Q: What surface of the target does this binder cover?

A: The target is a nuclear transport factor 2 family protein from a Solirubrobacterales bacterium. The 72-residue minibinder covers several strands and a neighbouring helix, where aromatic and aliphatic side chains lie among charged ones. All structures and binding outcomes here are computed from modelled complexes, not measured.

Q: Here is the target: MSGTEIVMPEIGNNSPRQAWLRDFNIAFIEGEIDRTLGFVAEDITWELVGEGTIEGREGMRAWLQSMAGKTARKVEFHHFITHGRTAAVNGSYEMESGSKFEFCDIYEFTSAASDSPIVNYTSYVVRIQKEE

And the starting binder, our first incumbent: SYARRLRRIAREFERGDDAYGMNLLSLDIQPLVEEGPEELRRLLEEIEEVFADMPEVVRAARELADAFERAR

Modelled complex:
């Protein structure tokens, strides 16, 4: 287990895609590489807007391996919004350094089925300026 | 030259935001593994120069490039 504090909003029992995304994000934060990759398509793209893109499930595996031991102190999720083949999840994370970021992740799935895998994963991340 | 971007990334490690810094490095490395071994070698050489005082970052970058190559 990572040791990252995770703050999660209420997710209703009638929202299976939202619960699915919760499970994906928990696996991701906790560094459960094989489980995390079970949520994504083989040809997934992950874009950090303004910075670049990781291509492919196996590229994502290599990236996740490189992040081992480099965890946030806290991740707080605010909203899970789902519609058909798309979703948006936003929140914040705080590093051990005290740096804080706000994020909004946009998901596209291979189909509207509530358990179809992620094929596009677009992250908008903003550093929050610390006062002082 | 990759130096301007790499110096920007180095500031993330100087702040102690190692995860974010490694994320930015991975976004630079993977495309070159896919597209250009000569350009990858050049990027890694510039990483060695920019991160000379952070040898753990240089080591992590080389390991990451190797992992991307194995994942092809």
């Amino acid at each position: 287990m990572s040791g990252t504090e995770i703050v999660m909003p209420e997710i209703g029992n009638n929202s299976p895609r939202q619960a699915w995304l919760r499970d994906f994000n928990i696996a991701f934060i906790e560094g459960e590489i094989d489980r995390t990759l079970g949520f994504v398509a083989e040809d997934i793209t992950w874009e950090l807007v303004g910075e670049g893109t990781i291509e492919g499930r196996e590229g994502m595996r290599a990236w996740l391996q490189s992040m081992a031991g480099k965890t946030a102190r806290k991740v707080e999720f605010h909203h899970f919004i789902t519609h058909g083949r798309t979703a948006a999840v936003n929140g914040s994370y705080e590093m051990e350094s005290g740096s804080k970021f706000e994020f909004c992740d946009i998901y596209e799935f291979t189909s509207a089925a509530s358990d179809s895998p992620i094929v596009n994963y677009t992250s908008y991340v903003v550093r929050i300026q610390k006062e002082e | 030259s990759y130096a301007r971007r790499l110096r920007r990334i180095a500031r993330e490690f100087e702040r102690g935001d190692d995860a974010y810094g490694m994320n930015l490095l991975s976004l630079d490395i993977q495309p070159l593994v896919e597209e250009g071994p000569e350009e990858l070698r050049r990027l890694l050489e510039e990483i060695e120069e920019v991160f000379a005082d952070m040898p753990e970052v240089v080591r992590a970058a080389r390991e990451l490039a190797d992992a991307f190559e194995r994942a092809r």

I'm weighing a mutant with Q30M and A67R. Binder Gln30, on helix 2, touches target Ile54 and Glu55 and hydrogen-bonds to Glu55's backbone; binder Ala67, on helix 4, meets target Ala62. Better or worse?

A: Neither; predicted binding is about the same, so the incumbent stays. Met30 loses the hydrogen bond but adds target Gly59, while Arg67 shifts to target Gln65. Gains and losses may cancel.

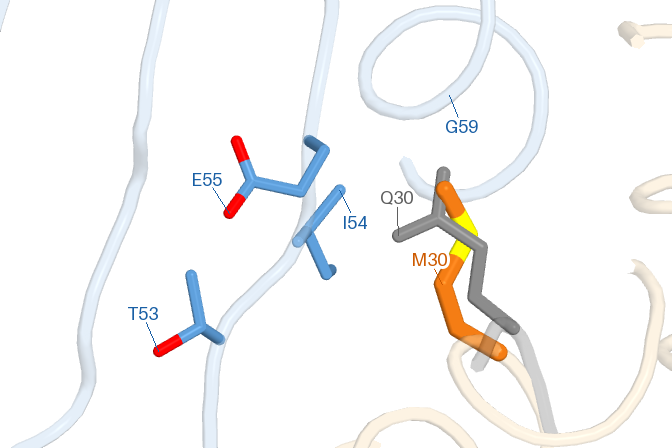
Q30M beside target Ile54, Glu55 and Gly59, with the old side chain gray, the new orange and target residues blue. Throughout, dashed lines are the polar contacts of just the one model drawn; the text goes by what most predictions agree on, which may be fewer bonds.

Q: Binder Leu64, on helix 4, rests against target Ser66. Tighter or looser after L64F?

A: Neither, really, in the prediction. Phe64 also reaches target Trp63 and Met67, but the extra contact brings no evident benefit, and the swap is dropped.

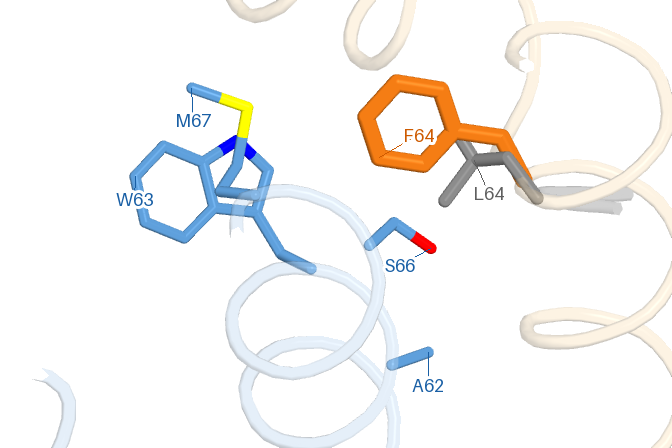
L64F beside target Trp63, Ser66 and Met67.

Q: On helix 2, binder Leu24 touches target Glu51, and binder Gln30 holds target Ile54 and Glu55. Would L24N with Q30R strengthen the grip?

A: No, the predicted grip weakens greatly. The model cannot place this mutant reliably, so there are no contacts to interpret, and neither swap can be blamed alone.

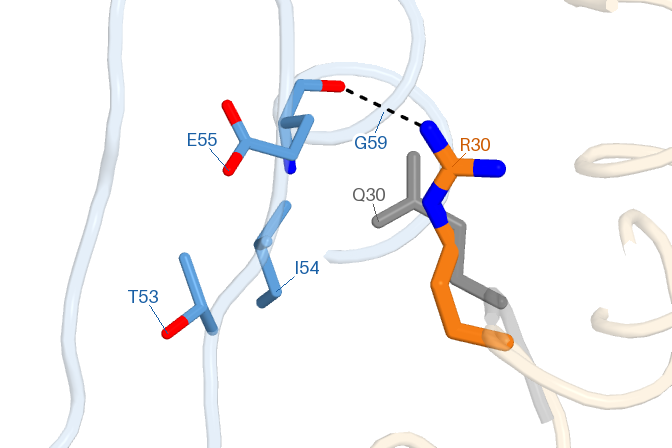
Q30R near target Thr53, Ile54 and Glu55.

Q: Binder Asn23, on helix 2, touches target Trp46 and Trp63, hydrogen-bonding to the latter. Is N23H favourable or unfavourable?

A: Strongly favourable, by prediction, and it becomes the incumbent. His23 loses the hydrogen bond but keeps both tryptophans and adds target Leu48. A flat ring probably fills this hydrophobic patch better than a small amide.

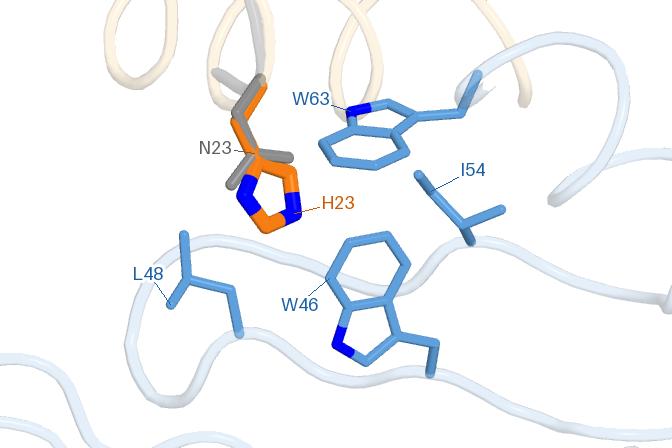
N23H among target Trp46, Leu48 and Trp63.

Q: Binder Gly16, in a loop, grazes target Ser97, and Tyr20, on binder helix 2, leans on target Phe101. Does G16K with Y20S bring stronger binding?

A: No, computed binding weakens sharply. Lys16 still only grazes Ser97, while Ser20 makes no lasting contact. Losing the aromatic packing is a plausible cause, though replacing glycine could also strain the loop.

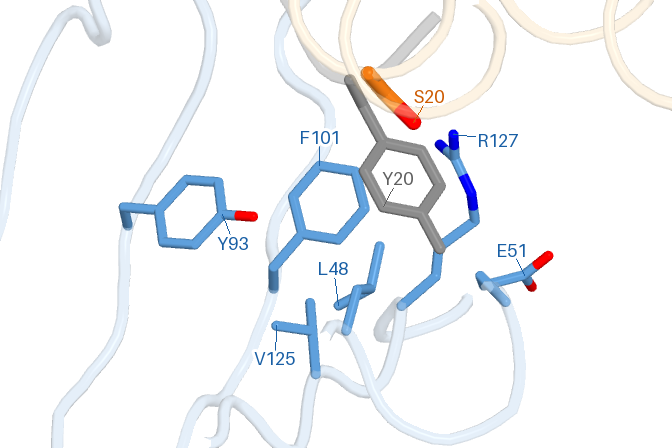
Y20S near target Leu48, Phe101 and Val125.

Q: In the binder's loop, Asp17 touches target Met95, hydrogen-bonds to target Ser97 and Ser99, and forms a salt bridge with target Arg127. Binder Ala19, on helix 2, meets target Lys70. Is D17E with A19N better or worse?

A: Much worse; predicted binding drops. Glu17 keeps Ser99 and reaches target Phe101 but loses its other partners. Asn19 touches target Met67 and bonds to Lys70's backbone. The longer acid may not fit the polar network, although the swaps aren't separated.

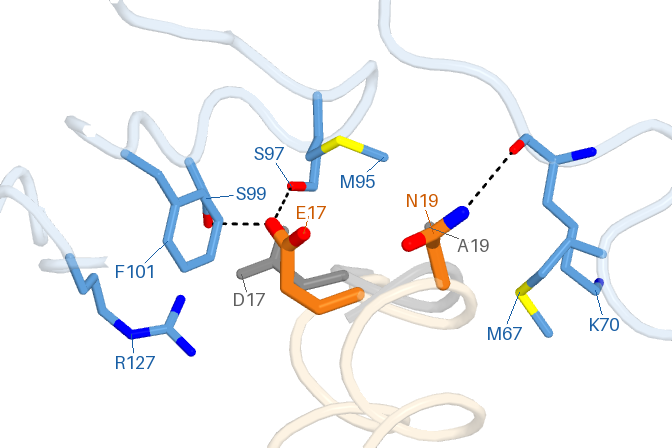
D17E and A19N near target Lys70, Ser97, Ser99 and Arg127.

Q: Back to binder Gln30, against target Ile54 and Glu55. Tighter or looser with Q30R alone?

A: Looser, the model predicts. Arg30 keeps Ile54 and the backbone hydrogen bond but no longer lies against Glu55, and forms no salt bridge with it. Arginine may simply fit this strand poorly.

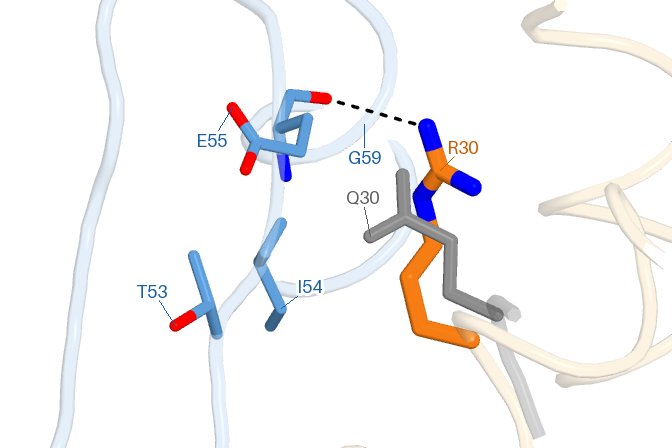
Q30R beside target Ile54, Glu55 and Gly59.

Q: Binder Leu27, on helix 2, nestles against target Leu48 and the stretch from Glu51 to Ile54. Would L27N strengthen the grip?

A: No, expected binding is far weaker, and no dependable arrangement of the complex emerges. Leucine probably supplies a central hydrophobic anchor that a polar amide cannot replace.

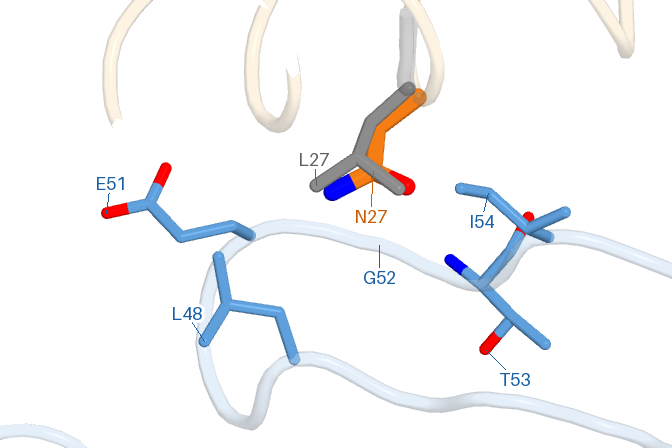
L27N near target Leu48, Gly52 and Ile54.

Q: Binder Tyr20 sits against target Phe101. Is Y20F favourable or unfavourable?

A: Neither; it looks neutral in the model, so tyrosine stays. Phe20 keeps the Phe101 contact, suggesting that the hydroxyl is dispensable.

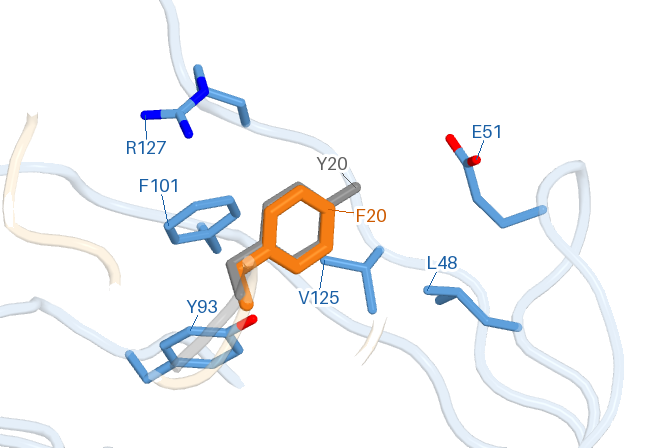
Y20F near target Tyr93, Phe101 and Val125.

Q: Does Q30H, replacing the binder glutamine that lies on target Ile54 and Glu55, bring stronger binding?

A: Yes, stronger binding is predicted, and it joins N23H in the incumbent. His30 keeps Ile54 and the bond to Glu55's backbone, while binder Ser26 regains a hydrogen bond to target Trp63. Arginine shows the same contacts, so they don't explain the gain; perhaps the compact ring fits more comfortably.

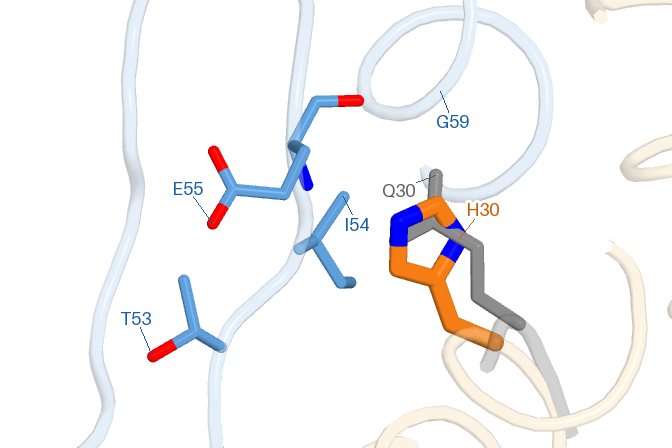
Q30H beside target Thr53, Ile54 and Glu55.

Q: Binder Glu12, on helix 1, and binder Asp17 both pair with target Arg127, and Asp17 also holds target Met95, Ser97 and Ser99. Is E12Q with D17W better or worse?

A: Worse; modelled binding drops. Gln12 only brushes Arg127, and Trp17 leaves the old partners for target Lys70. Binder Tyr20 gains target Leu48 and Val125, apparently too little to offset the lost salt bridges and hydrogen bonds.

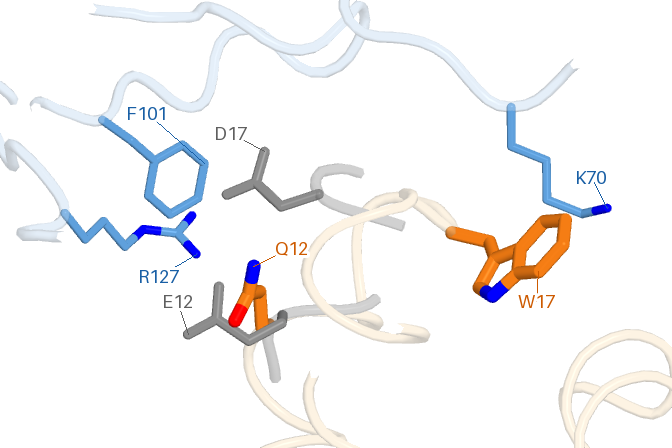
D17W and E12Q near target Lys70, Phe101 and Arg127, with the old binder laid onto the new pose.

Q: Binder His30 touches target Ile54 and bonds to target Glu55's backbone. Tighter or looser after H30N?

A: Far looser, by prediction. Asn30 loses that bond and merely skims the strand. It is probably too short to span a gap that glutamine, methionine and histidine can all cross.

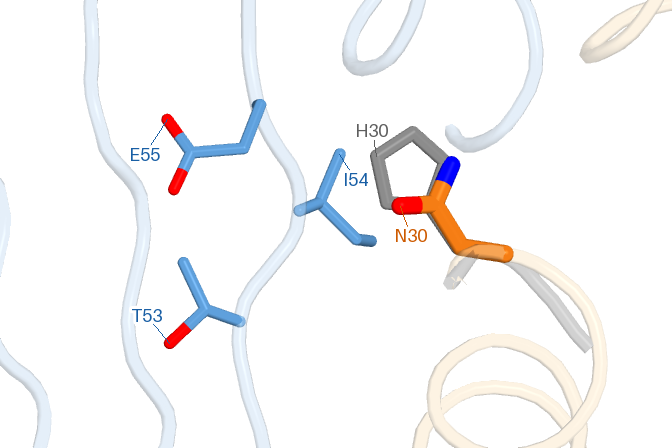
H30N beside target Thr53, Ile54 and Glu55.

Q: Binder Pro31 and Glu34, on helix 2, have no consistent target contact. Would P31A with E34R strengthen the grip?

A: Yes, it strengthens predicted binding, and both swaps enter the incumbent. Ala31 still makes no lasting contact and Arg34 only brushes target Glu55, but binder His30 now rests on Glu55 and adds a hydrogen bond to target Thr53's backbone. Removing proline may regularise the helix, or the charge reversal may suit Glu55; neither can take sole credit.

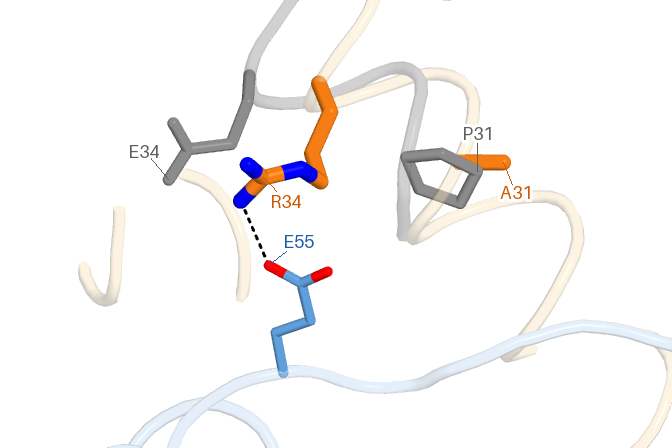
E34R and P31A with target Glu55.

Q: Binder Asp18, on helix 2, touches target Lys70, and binder Leu64 now meets target Ala62 and Ser66. Is D18E with L64V favourable or unfavourable?

A: Very unfavourable in the prediction. Glu18 hardly meets Lys70, Val64 loses Ala62, and binder Ser26 loses its bond to target Trp63. The two changes in length may together unsettle how the helices sit.

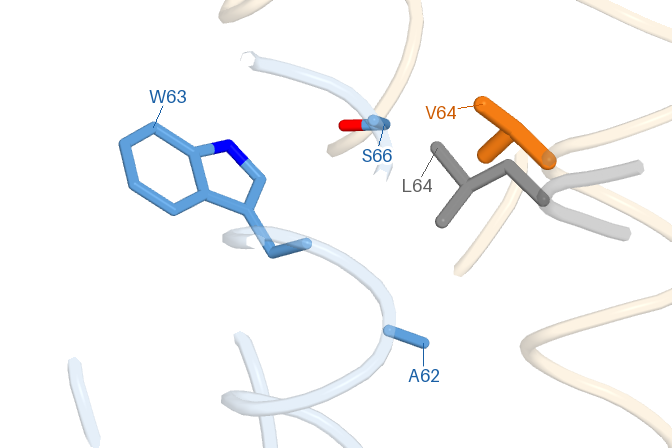
L64V beside target Ala62, Trp63 and Ser66.

Q: Binder His23 lies against target Trp46, Leu48 and Trp63. Does H23F bring stronger binding?

A: No; computed binding roughly matches the incumbent's, so histidine stays. Phe23 touches the same residues, supporting the idea that the ring matters more here than polarity.

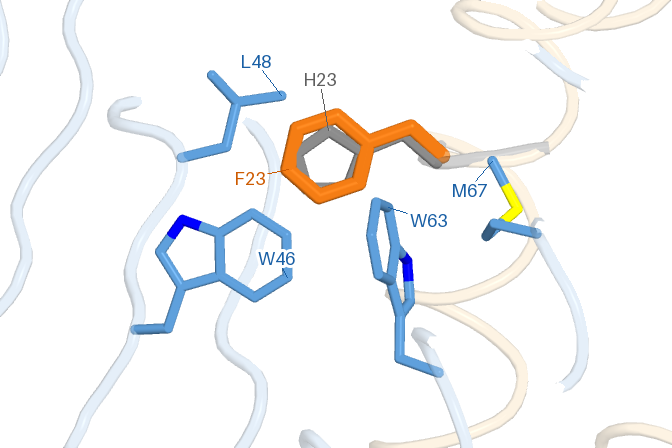
H23F among target Trp46, Leu48 and Trp63.

Q: Binder Ser26, on helix 2, hydrogen-bonds to target Trp63. Would an S26G mutant bind better or worse?

A: Worse; predicted binding drops. Gly26 has no stable contact with the target. The missing hydroxyl probably matters, and glycine may also loosen the helix.

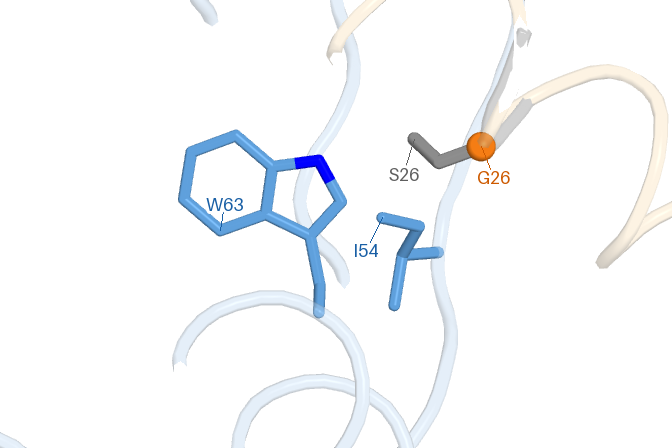
S26G near target Ile54 and Trp63.

Q: Binder Leu27 covers target Leu48 and Glu51 through Ile54. Tighter or looser after L27I?

A: Looser, in the model. Ile27 loses target Thr53, while binder Ala19 and Phe68 slip off target Lys70 and Ile54, respectively. Isoleucine is also hydrophobic but branches nearer the backbone, so shape seems to count too.

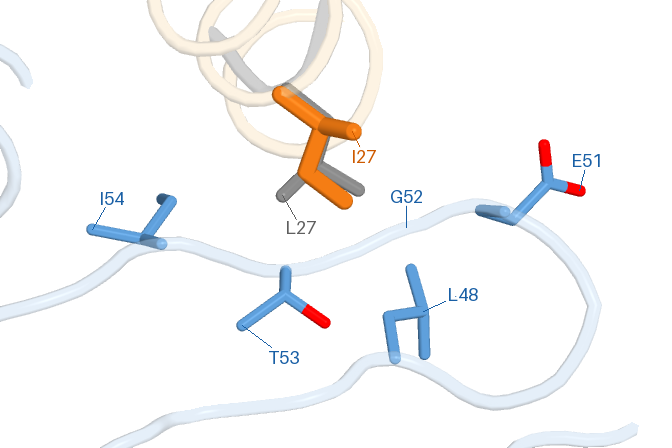
L27I beside target Leu48, Thr53 and Ile54.

Q: Which design comes out best overall?

A: The incumbent carrying N23H, Q30H, P31A and E34R, predicted to bind far better than the start, with a confidently modelled interface. Its sequence is: SYARRLRRIAREFERGDDAYGMHLLSLDIHALVREGPEELRRLLEEIEEVFADMPEVVRAARELADAFERAR

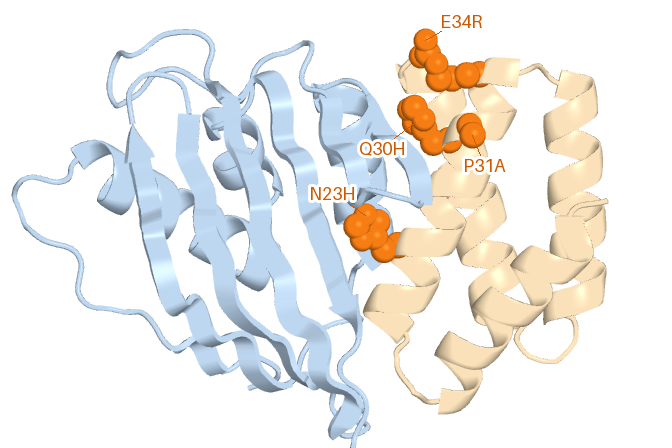
The final complex, with the target pale blue, the binder pale orange and side chains that differ from the start as orange spheres.

Q: What does this target want from a binder?

A: The predictions favour an interface built around binder helix 2: a ring at position 23 against target Trp46, Leu48 and Trp63, leucine at 27 on the adjoining strands, serine at 26 bonding to Trp63, and histidine at 30 reaching the target backbone. Binder Ala31 and Arg34 are favoured as a pair. Less certainly, since the losses come from paired swaps, they favour keeping an aromatic at binder position 20, binder Glu12 and Asp17 facing target Arg127, and binder Asp18 and Leu64.

They argue against asparagine or isoleucine at 27, glycine at 26, and asparagine or arginine at 30. Even a conservative swap can cost predicted binding when it changes a side chain's reach or branching.